The binder covers a mostly helical surface on a HEAT repeat domain-containing protein from Cyanophyceae. One stretch of this surface carries serine and aspartate among small and aliphatic side chains, while the other mixes proline, leucine and isoleucine with basic residues.

Target sequence: MNYPDWLSEVADLLADPESSARIGAAHAIAYSANEQGVPLLRLRAKIGDQPEVLSEYLAALLKLAPEQSLKFVASYLHAPQPQTQELVALVLGESRLPEVFDILRSWWEKTVNPELHSTGLLAIAMIRDDKSFEFLLSIIADGTGPEAKNAIAALRLYRHDRLLWQRIREASEKRGDSNLLKLIDRD

The starting binder is a 67-residue minibinder: MSSLRRFSNSPEYFAELYRVLVEKVGLDPDDAAAIIRFLIRNASKQLRREIEELAEEYEEELEEEEE

The two are predicted to dock like this:
């Protein structure tokens, strides 16, 4: 798999007119663990692509060289297309790298687009660390109604975590919002 | 751009592609150098053609700015 001719062939697939071929090439590079693919993936990301394809280049970079690639990938949280921002937030959340919570929180606090706000809370929930859970619980207790609703929805990733859902209920009760309690009881 | 193609695989050709990667594409110099080394060592024709097209676009952009 990691012979020189293989990477040359995959590099041409990264330039293929079919998006499925470009995605497959990014996956192949990431699976290979061959860091010589990093400049190729960075080139593809900088050239640009459809948001779904671009996000696959960025995910591959985080798989291949996570610490080296984090700043590069995070810069796409400021891409012009909201769909790109959403997908990049999810790529970062799925990576679970140590710095991701602070990066996503800072970005989320500056974002006014409702869809990005919702997706940002989901991405933060994906990190599954204590900081992320405490932040989401604080949104449930003290955020706007829509923000609290979205935080509860994001935490459904962990719907079988009884202790977490006890804390979610307590935060909702402290707030006194019967609509949030309905959402919690719906599952 | 016609001049660029006449010198394909020459030092001048790769220097121009490097410049395009840094100035138009916005790649860090180390990454651009890695791409150029990759192109020298490999027959990645589709990738090379795409970069050549970016070089043509950049040349046109620079000519418009001068006028």
């Amino acid at each position: 798999m990691n012979y020189p001719d293989w990477l040359s062939e995959v590099a041409d697939l990264l330039a293929d007119p079919e998006s499925s071929a470009r995605i497959g090439a990014a996956h192949a590079i990431a699976y290979s663990a061959n860091e010589q693919g990093v400049p190729l993936l960075r080139l593809r990301a900088k050239i640009g692509d459809q948001p779904e394809v671009l996000s696959e280049y960025l995910a591959a970079l985080l798989k291949l060289a996570p610490e080296q690639s984090l700043k590069f990938v995070a810069s796409y949280l400021h891409a012009p297309q909201p769909q790109t921002q959403e997908l990049v937030a999810l790529v970062l959340g799925e990576s679970r790298l140590p710095e991701v919570f602070d990066i996503l929180r800072s970005w989320w606090e500056k974002t006014v687009n409702p869809e990005l706000h919702s997706t940002g809370l989901l991405a933060i929930a994906m990190i599954r660390d204590d900081k992320s859970f405490e932040f989401l619980l604080s949104i449930i207790a003290d955020g706007t109604g829509p923000e609290a609703k979205n935080a509860i929805a994001a935490l459904r990733l962990y719907r079988h975590d009884r202790l977490l859902w006890q804390r979610i209920r307590e935060a909702s009760e402290k707030r006194g919002d019967s609509n949030l309690l309905k959402l919690i009881d719906r599952d | 751009m016609s001049s660029l193609r006449r010198f394909s695989n020459s030092p001048e050709y790769f220097a121009e592609l490097y410049r395009v990667l840094v100035e138009k594409v916005g790649l860090d110099p180390d990454d651009a150098a890695a791409i150029i080394r990759f192109l020298i060592r490999n027959a990645s024709k589709q990738l090379r053609r795409e970069i050549e097209e970016l070089a043509e676009e950049y040349e046109e952009e620079l000519e418009e700015e001068e006028e």

The binder's third helix lays A34, I35 and F38 against a nonpolar patch formed by target L7, A11, P39, L40 and L43. The following loop and the start of the fourth helix hydrogen-bond to target S8 and D12. Binder D31 and E50 form salt bridges with target R42 and R44, respectively, and binder V25, L27 and L54 cover the region from target R42 to I47.

All structures and binding outcomes here are computed, and none has been measured. Every mutation is in the binder, and each trial is compared with the template, the best design up to that point.

## Trial 1: N42T

The N42T variant's predicted grip on the target is looser than before. Threonine touches target S8 as asparagine does, but nearby binder S44 gives up its hydrogen bonds to S8 and bonds to target D12 instead. The branched side chain may shift the loop. The starting design remains the template.

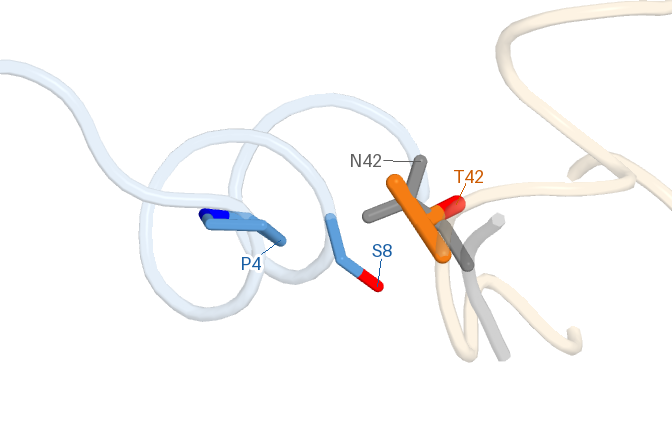
N42T beside target P4 and S8, with the old side chain gray, the new one orange and target residues blue. Dashes in these pictures mark polar contacts in a single prediction; a bond that most other predictions lack is treated as absent in the text.

## Trial 2: V25F, A34G, F38D, E50G

V25F, A34G, F38D and E50G, when placed in the template, shift predicted binding very unfavorably. The variant cannot be placed reliably on the target. F38D puts a charge where an aromatic ring covered target L7, A11 and L40, and the glycines remove side chains that met target P39 and R44. V25F adds bulk by target K46. Any of these could contribute, and none is kept.

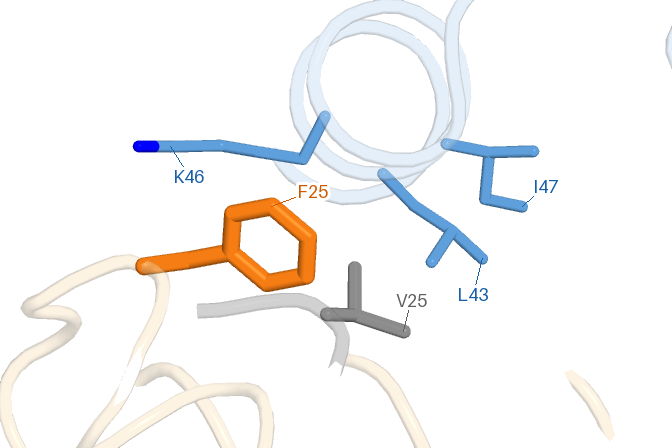
V25F near target L43, K46 and I47, with the variant laid onto the template's pose.

## Trial 3: Q46R

Should Q46R be made, recognition of the target is expected to continue essentially unaltered. Arginine preserves glutamine's packing and backbone hydrogen bond with target D12 and adds a salt bridge to target D16. The charges match, but an exposed ion pair may gain little over contact with water. The template is unchanged.

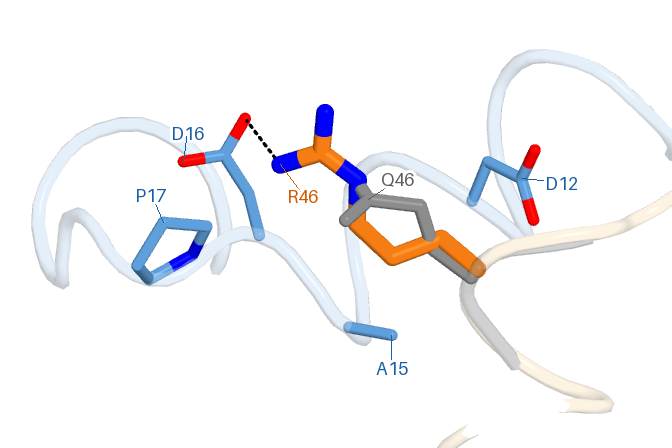
Q46R with target D12, A15, D16 and P17.

## Trial 4: I35V, K45P, Q46R, I51V

The modelled grip of the I35V, K45P, Q46R and I51V variant tightens. Binder R46 now pairs with both target D12 and D16, and P45 rests against D12 in place of lysine's backbone hydrogen bond. Binder V35 keeps target P39 and L43 but leaves L40, while V51 grazes target L43 as isoleucine did. Binder S44 loses its bond to the side chain of target S8 but keeps the one to its backbone.

Proline often suits the first turn of a helix and may steady this one against the acidic pair. Q46R alone was neutral, so the gain seems to need at least one of the other mutations, though none is isolated. This variant becomes the template.

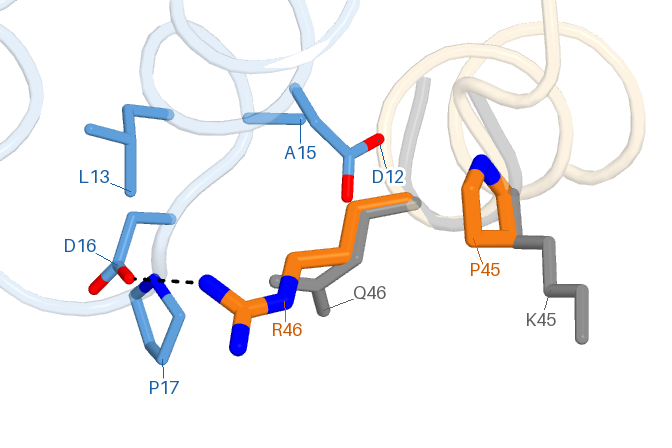
Q46R and K45P near target D12, A15 and D16.

## Trial 5: L62V

The likely effect of L62V is that binding gets neither stronger nor weaker. Position 62 lies far along the fourth helix, where neither leucine nor valine makes steady contact with the target. The template keeps its leucine.

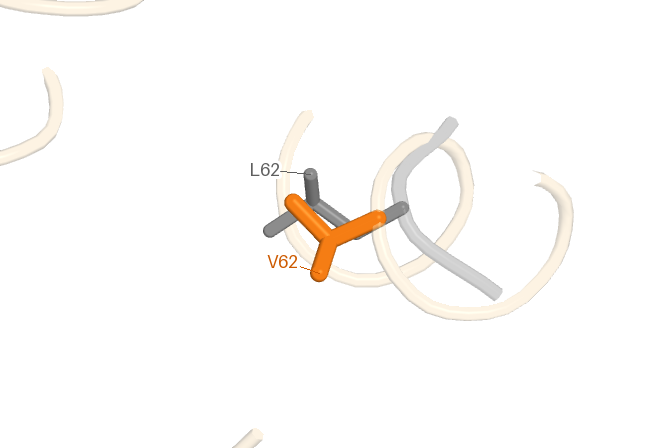
L62V, with no target residue close enough to draw.

## Trial 6: L27R, P45R, R46K, V51A

L27R, P45R, R46K and V51A are evaluated together, and the computed call on binding is strongly unfavorable. No dependable binding arrangement emerges. L27R replaces a leucine lying against target R42 and L43 with a positive charge, which could repel that arginine. P45R and R46K rework the contact with target D12 and D16, and V51A shrinks a side chain near target L43. Their effects cannot be separated, and all are dropped.

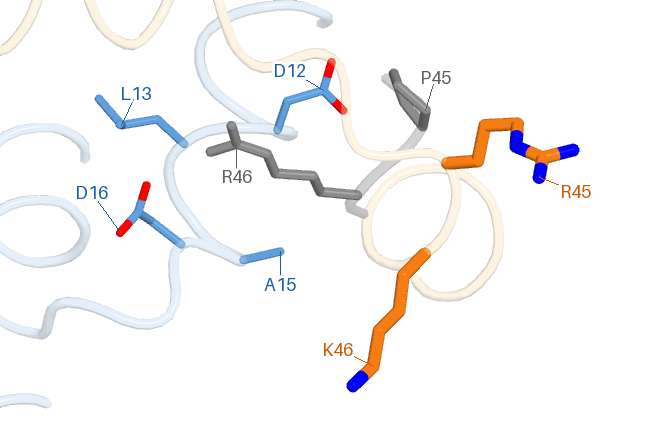
R46K and P45R near target D12, A15 and D16.

## Trial 7: L27I, N42H, L47H, E50D

The L27I, N42H, L47H and E50D variant's predicted grip is far looser than before. Its position on the target is uncertain, so only the former contacts offer clues. Binder L47 hydrogen-bonds to target D12 through its backbone, and histidine brings a polar ring to that spot. E50D shortens the reach toward target R44, while L27I and N42H reshape loop residues by target L43 and S8, respectively. The template stands.

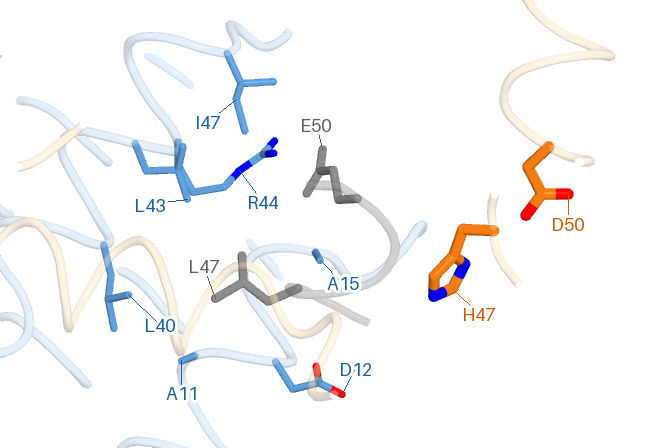
L47H and E50D near target D12, L43 and R44, with the variant laid onto the template's pose.

## Trial 8: V25Y, L27V, D31N, V35P

Placed in the template, V25Y, L27V, D31N and V35P shift modelled binding sharply for the worse. No trustworthy complex is obtained. Proline at 35 probably disrupts the third helix where it meets target P39 and L43, and D31N removes the charge that paired with target R42. V25Y and L27V also change the fit around target K46 and L43. The set is discarded without a single cause established.

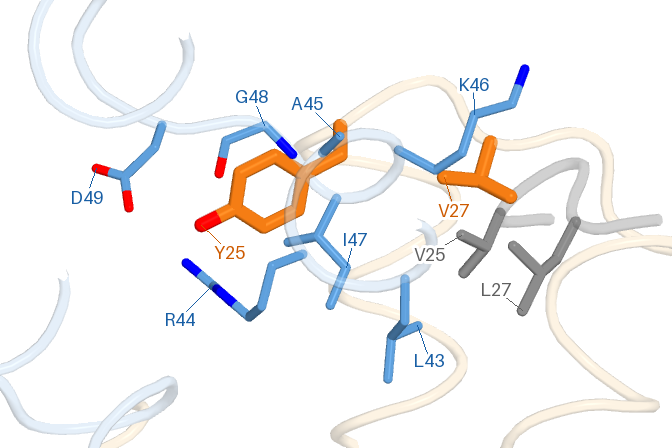
V25Y and L27V near target L43, K46 and I47, with the variant laid onto the template's pose.

## Trial 9: L21F, R46S, L47V, L54P

Should L21F, R46S, L47V and L54P be made, recognition of the target is predicted to deteriorate severely. The variant finds no convincing position. Serine cannot reproduce arginine's salt bridges to target D12 and D16, and L54P puts a helix breaker where leucine met target I47. L47V adds branching next to a backbone hydrogen bond, and L21F enlarges a residue that only skims target L43. Several liabilities may combine, and the template stays.

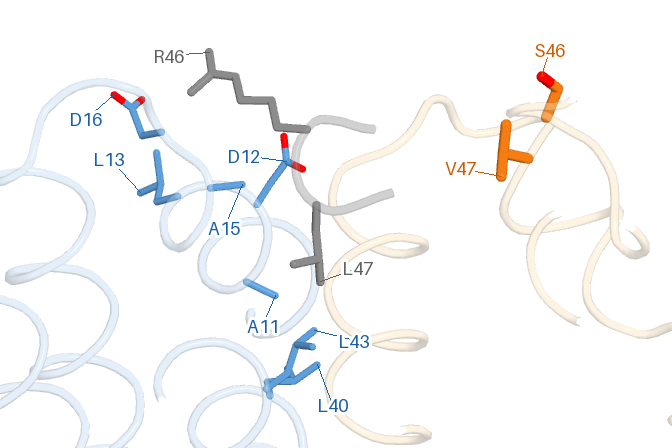
R46S and L47V near target D12, D16 and L43, with the variant laid onto the template's pose.

## Trial 10: S44F

The computed grip of the S44F variant loosens greatly. Phenylalanine lies against target S8 and D12, but serine's hydrogen bond to the S8 backbone is gone. Binder F38 also loses touch with target S8, and binder P45 with target D12. New contacts elsewhere, including a hydrogen bond from binder N42 to target S8, do not compensate. The ring is probably too bulky and nonpolar for this spot, and serine stays.

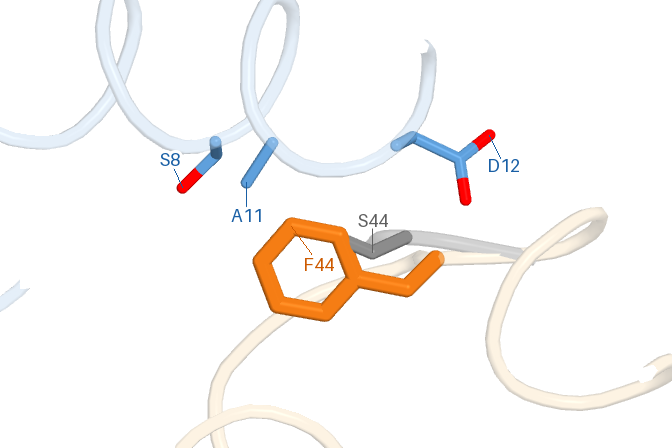
S44F against target S8, A11 and D12.

## Trial 11: A34P, N42P, P45Q, V51L

The likely effect of A34P, N42P, P45Q and V51L is that binding gets much weaker. Binder P34 still meets target P39, though proline may strain the third helix. Binder P42 loses steady contact, Q45 only brushes target D12, and L51 lightly touches target L43 and I47. Binder S44 again loses its bond to the target S8 backbone. Despite added packing elsewhere, the loop appears less well seated, and the set is not kept.

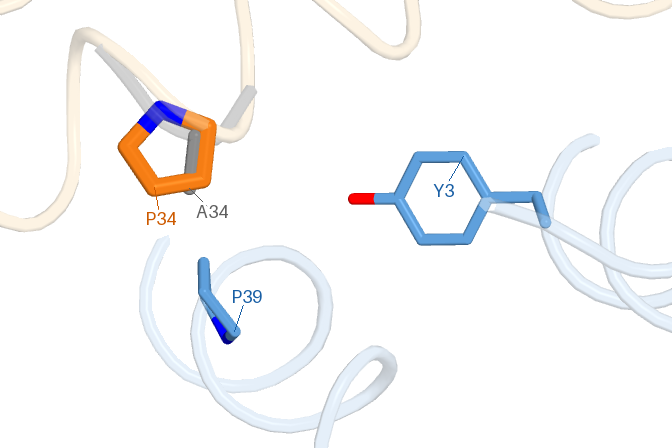
A34P beside target Y3 and P39.

## Trial 12: N42S

N42S is evaluated for its effect on binding, and the predicted call is neutral. Serine exchanges asparagine's packing against target S8 for a hydrogen bond to it. Unlike threonine in trial 1, it leaves the bonding of binder S44 intact, which suggests that this matters more than the exact contact at 42. The template retains N42.

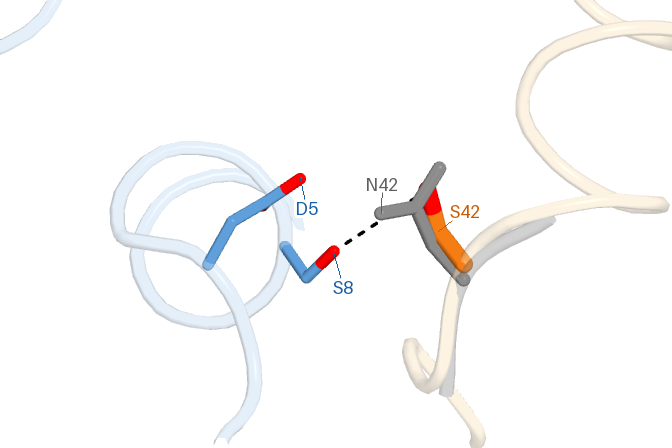
N42S beside target D5 and S8.

## Trial 13: F7R, N42S, P45K, R46Q

The F7R, N42S, P45K and R46Q variant's modelled grip is looser than before. Positions 45 and 46 return to their starting residues, restoring lysine's backbone bond to target D12 but losing the salt bridges to target D12 and D16. Binder S44 switches its hydrogen bond from target S8 to D12, and binder L47 gains contact with target A11 and A15.

Binder S42 now only grazes the target, and R7 makes no steady contact. Since N42S alone was neutral, the result hints that P45 and R46 help as a pair, although F7R is not excluded as a cause. The template is unchanged.

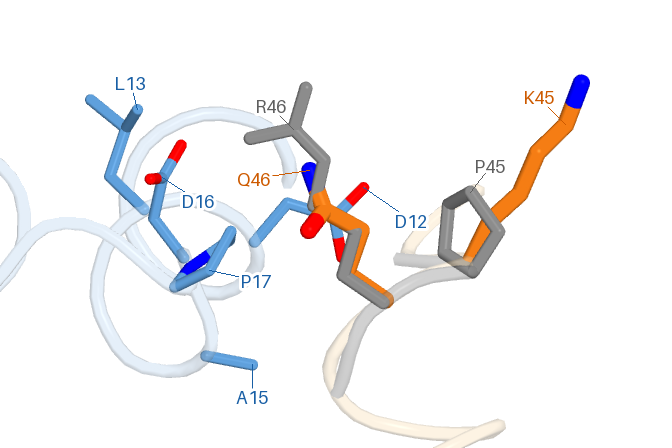
R46Q and P45K near target D12, A15 and D16.

## Trial 14: L27M, D31T, A34E, F38R

L27M, D31T, A34E and F38R, when placed in the template, shift predicted binding heavily in the unfavorable direction. The complex cannot be modelled with confidence. A34E and F38R bring charges to the nonpolar patch around target P39 and L40, D31T removes the partner of target R42, and L27M alters the neighboring packing. As in trial 2, a charge replaces F38, but again among other mutations. None is carried forward.

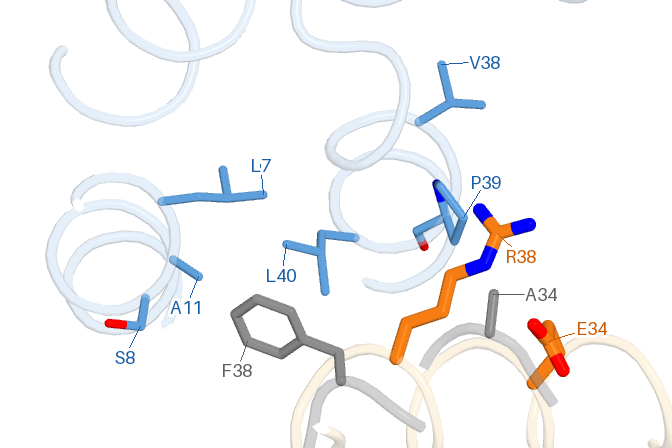
F38R and A34E near target L7, A11, P39 and L40, with the variant laid onto the template's pose.

## Trial 15: S44G

Should S44G be made, recognition of the target is expected to deteriorate. Glycine loses the hydrogen bond to the target S8 backbone and makes only slight contact with target D12. Both removing the side chain and enlarging it to phenylalanine do harm, so serine's small size and hydroxyl probably count together. S44 remains.

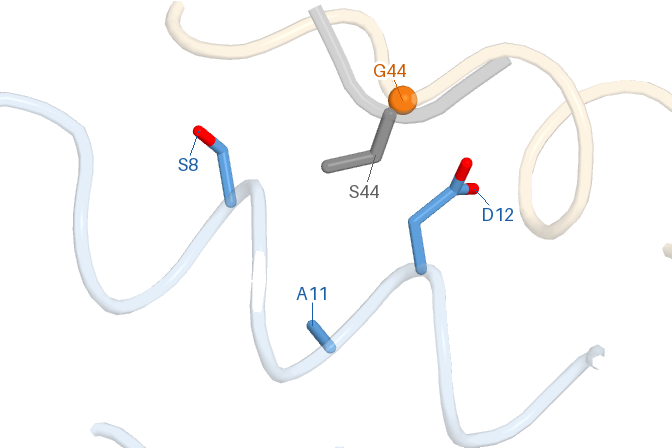
S44G by target S8, A11 and D12.

## Trial 16: E50L

The predicted grip of the E50L variant tightens. Glutamate's salt bridge with target R44 gives way to leucine packing against target A15 and I47. Covering these nonpolar side chains, which belong to separate stretches of the site, is plausibly worth more than the ion pair. This variant becomes the template.

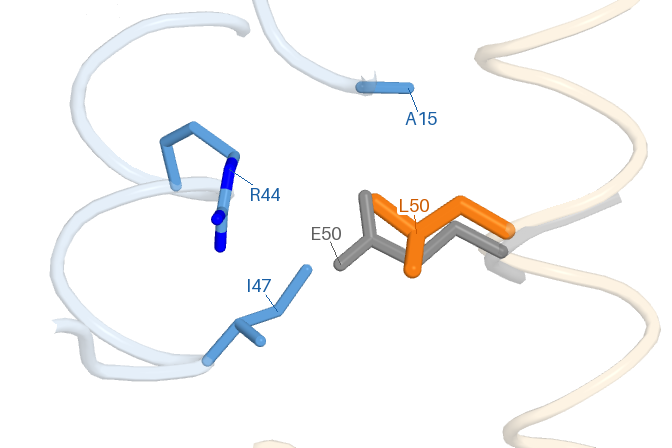
E50L among target A15, R44 and I47.

## Trial 17: F7M

The likely effect of F7M is that binding gets neither stronger nor weaker. Neither side chain makes steady target contact from this loop, so the interface has little to gain or lose. F7 stays in the template.

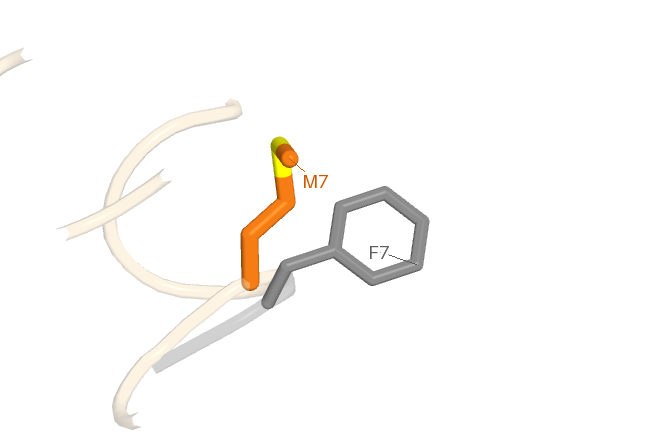
F7M, with no target residue near enough to show.

## Trial 18: L4V

L4V is evaluated for its effect on binding, and the computed call is neutral. This residue sits in the binder's first helix, and neither leucine nor valine engages the target steadily. The mutation is not adopted.

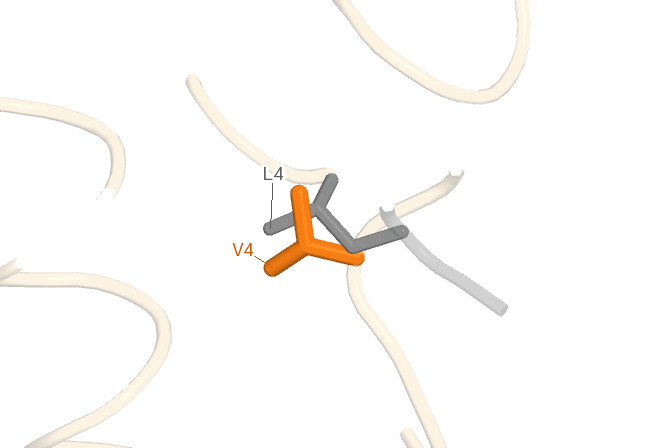
L4V, with no target residue within drawing range.

## The final design and what the target wants

The best design is the template from trial 16, carrying I35V, K45P, Q46R, E50L and I51V. It is predicted to bind far better than the starting design, and its interface is modelled with confidence.

Final sequence: MSSLRRFSNSPEYFAELYRVLVEKVGLDPDDAAAVIRFLIRNASPRLRRLVEELAEEYEEELEEEEE

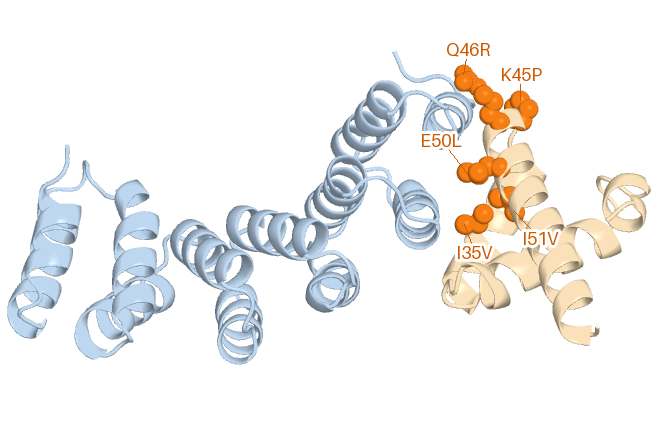
The final complex, with the target pale blue, the binder pale orange and side chains that differ from the start as orange spheres.

The predictions favor nonpolar coverage of the target's hydrophobic surface. Binder F38 covers target L7, A11 and L40, binder A34 and V35 meet target P39, and binder L27 and V35 meet target L43. At the edge, binder V25 touches target K46, and binder D31 pairs with target R42. Support for these choices comes only from contacts and grouped mutations. The clearest single gain is leucine at binder position 50, which reaches target A15 and joins binder L54 against target I47.

At the polar end, the predictions favor serine at binder position 44, bonded to the target S8 backbone, with asparagine or serine at 42. They also favor starting the fourth helix with P45 and R46, so that the backbone of binder R46 and L47 bonds to target D12 and the arginine reaches target D16. Arginine alone brings no clear benefit.

They disfavor glycine or a bulky ring at 44 and threonine at 42. Less certainly, they disfavor charges at binder positions 27, 34 and 38 and proline within the contacting helices. Conservative swaps at binder positions 4, 7 and 62 offer no predicted gain.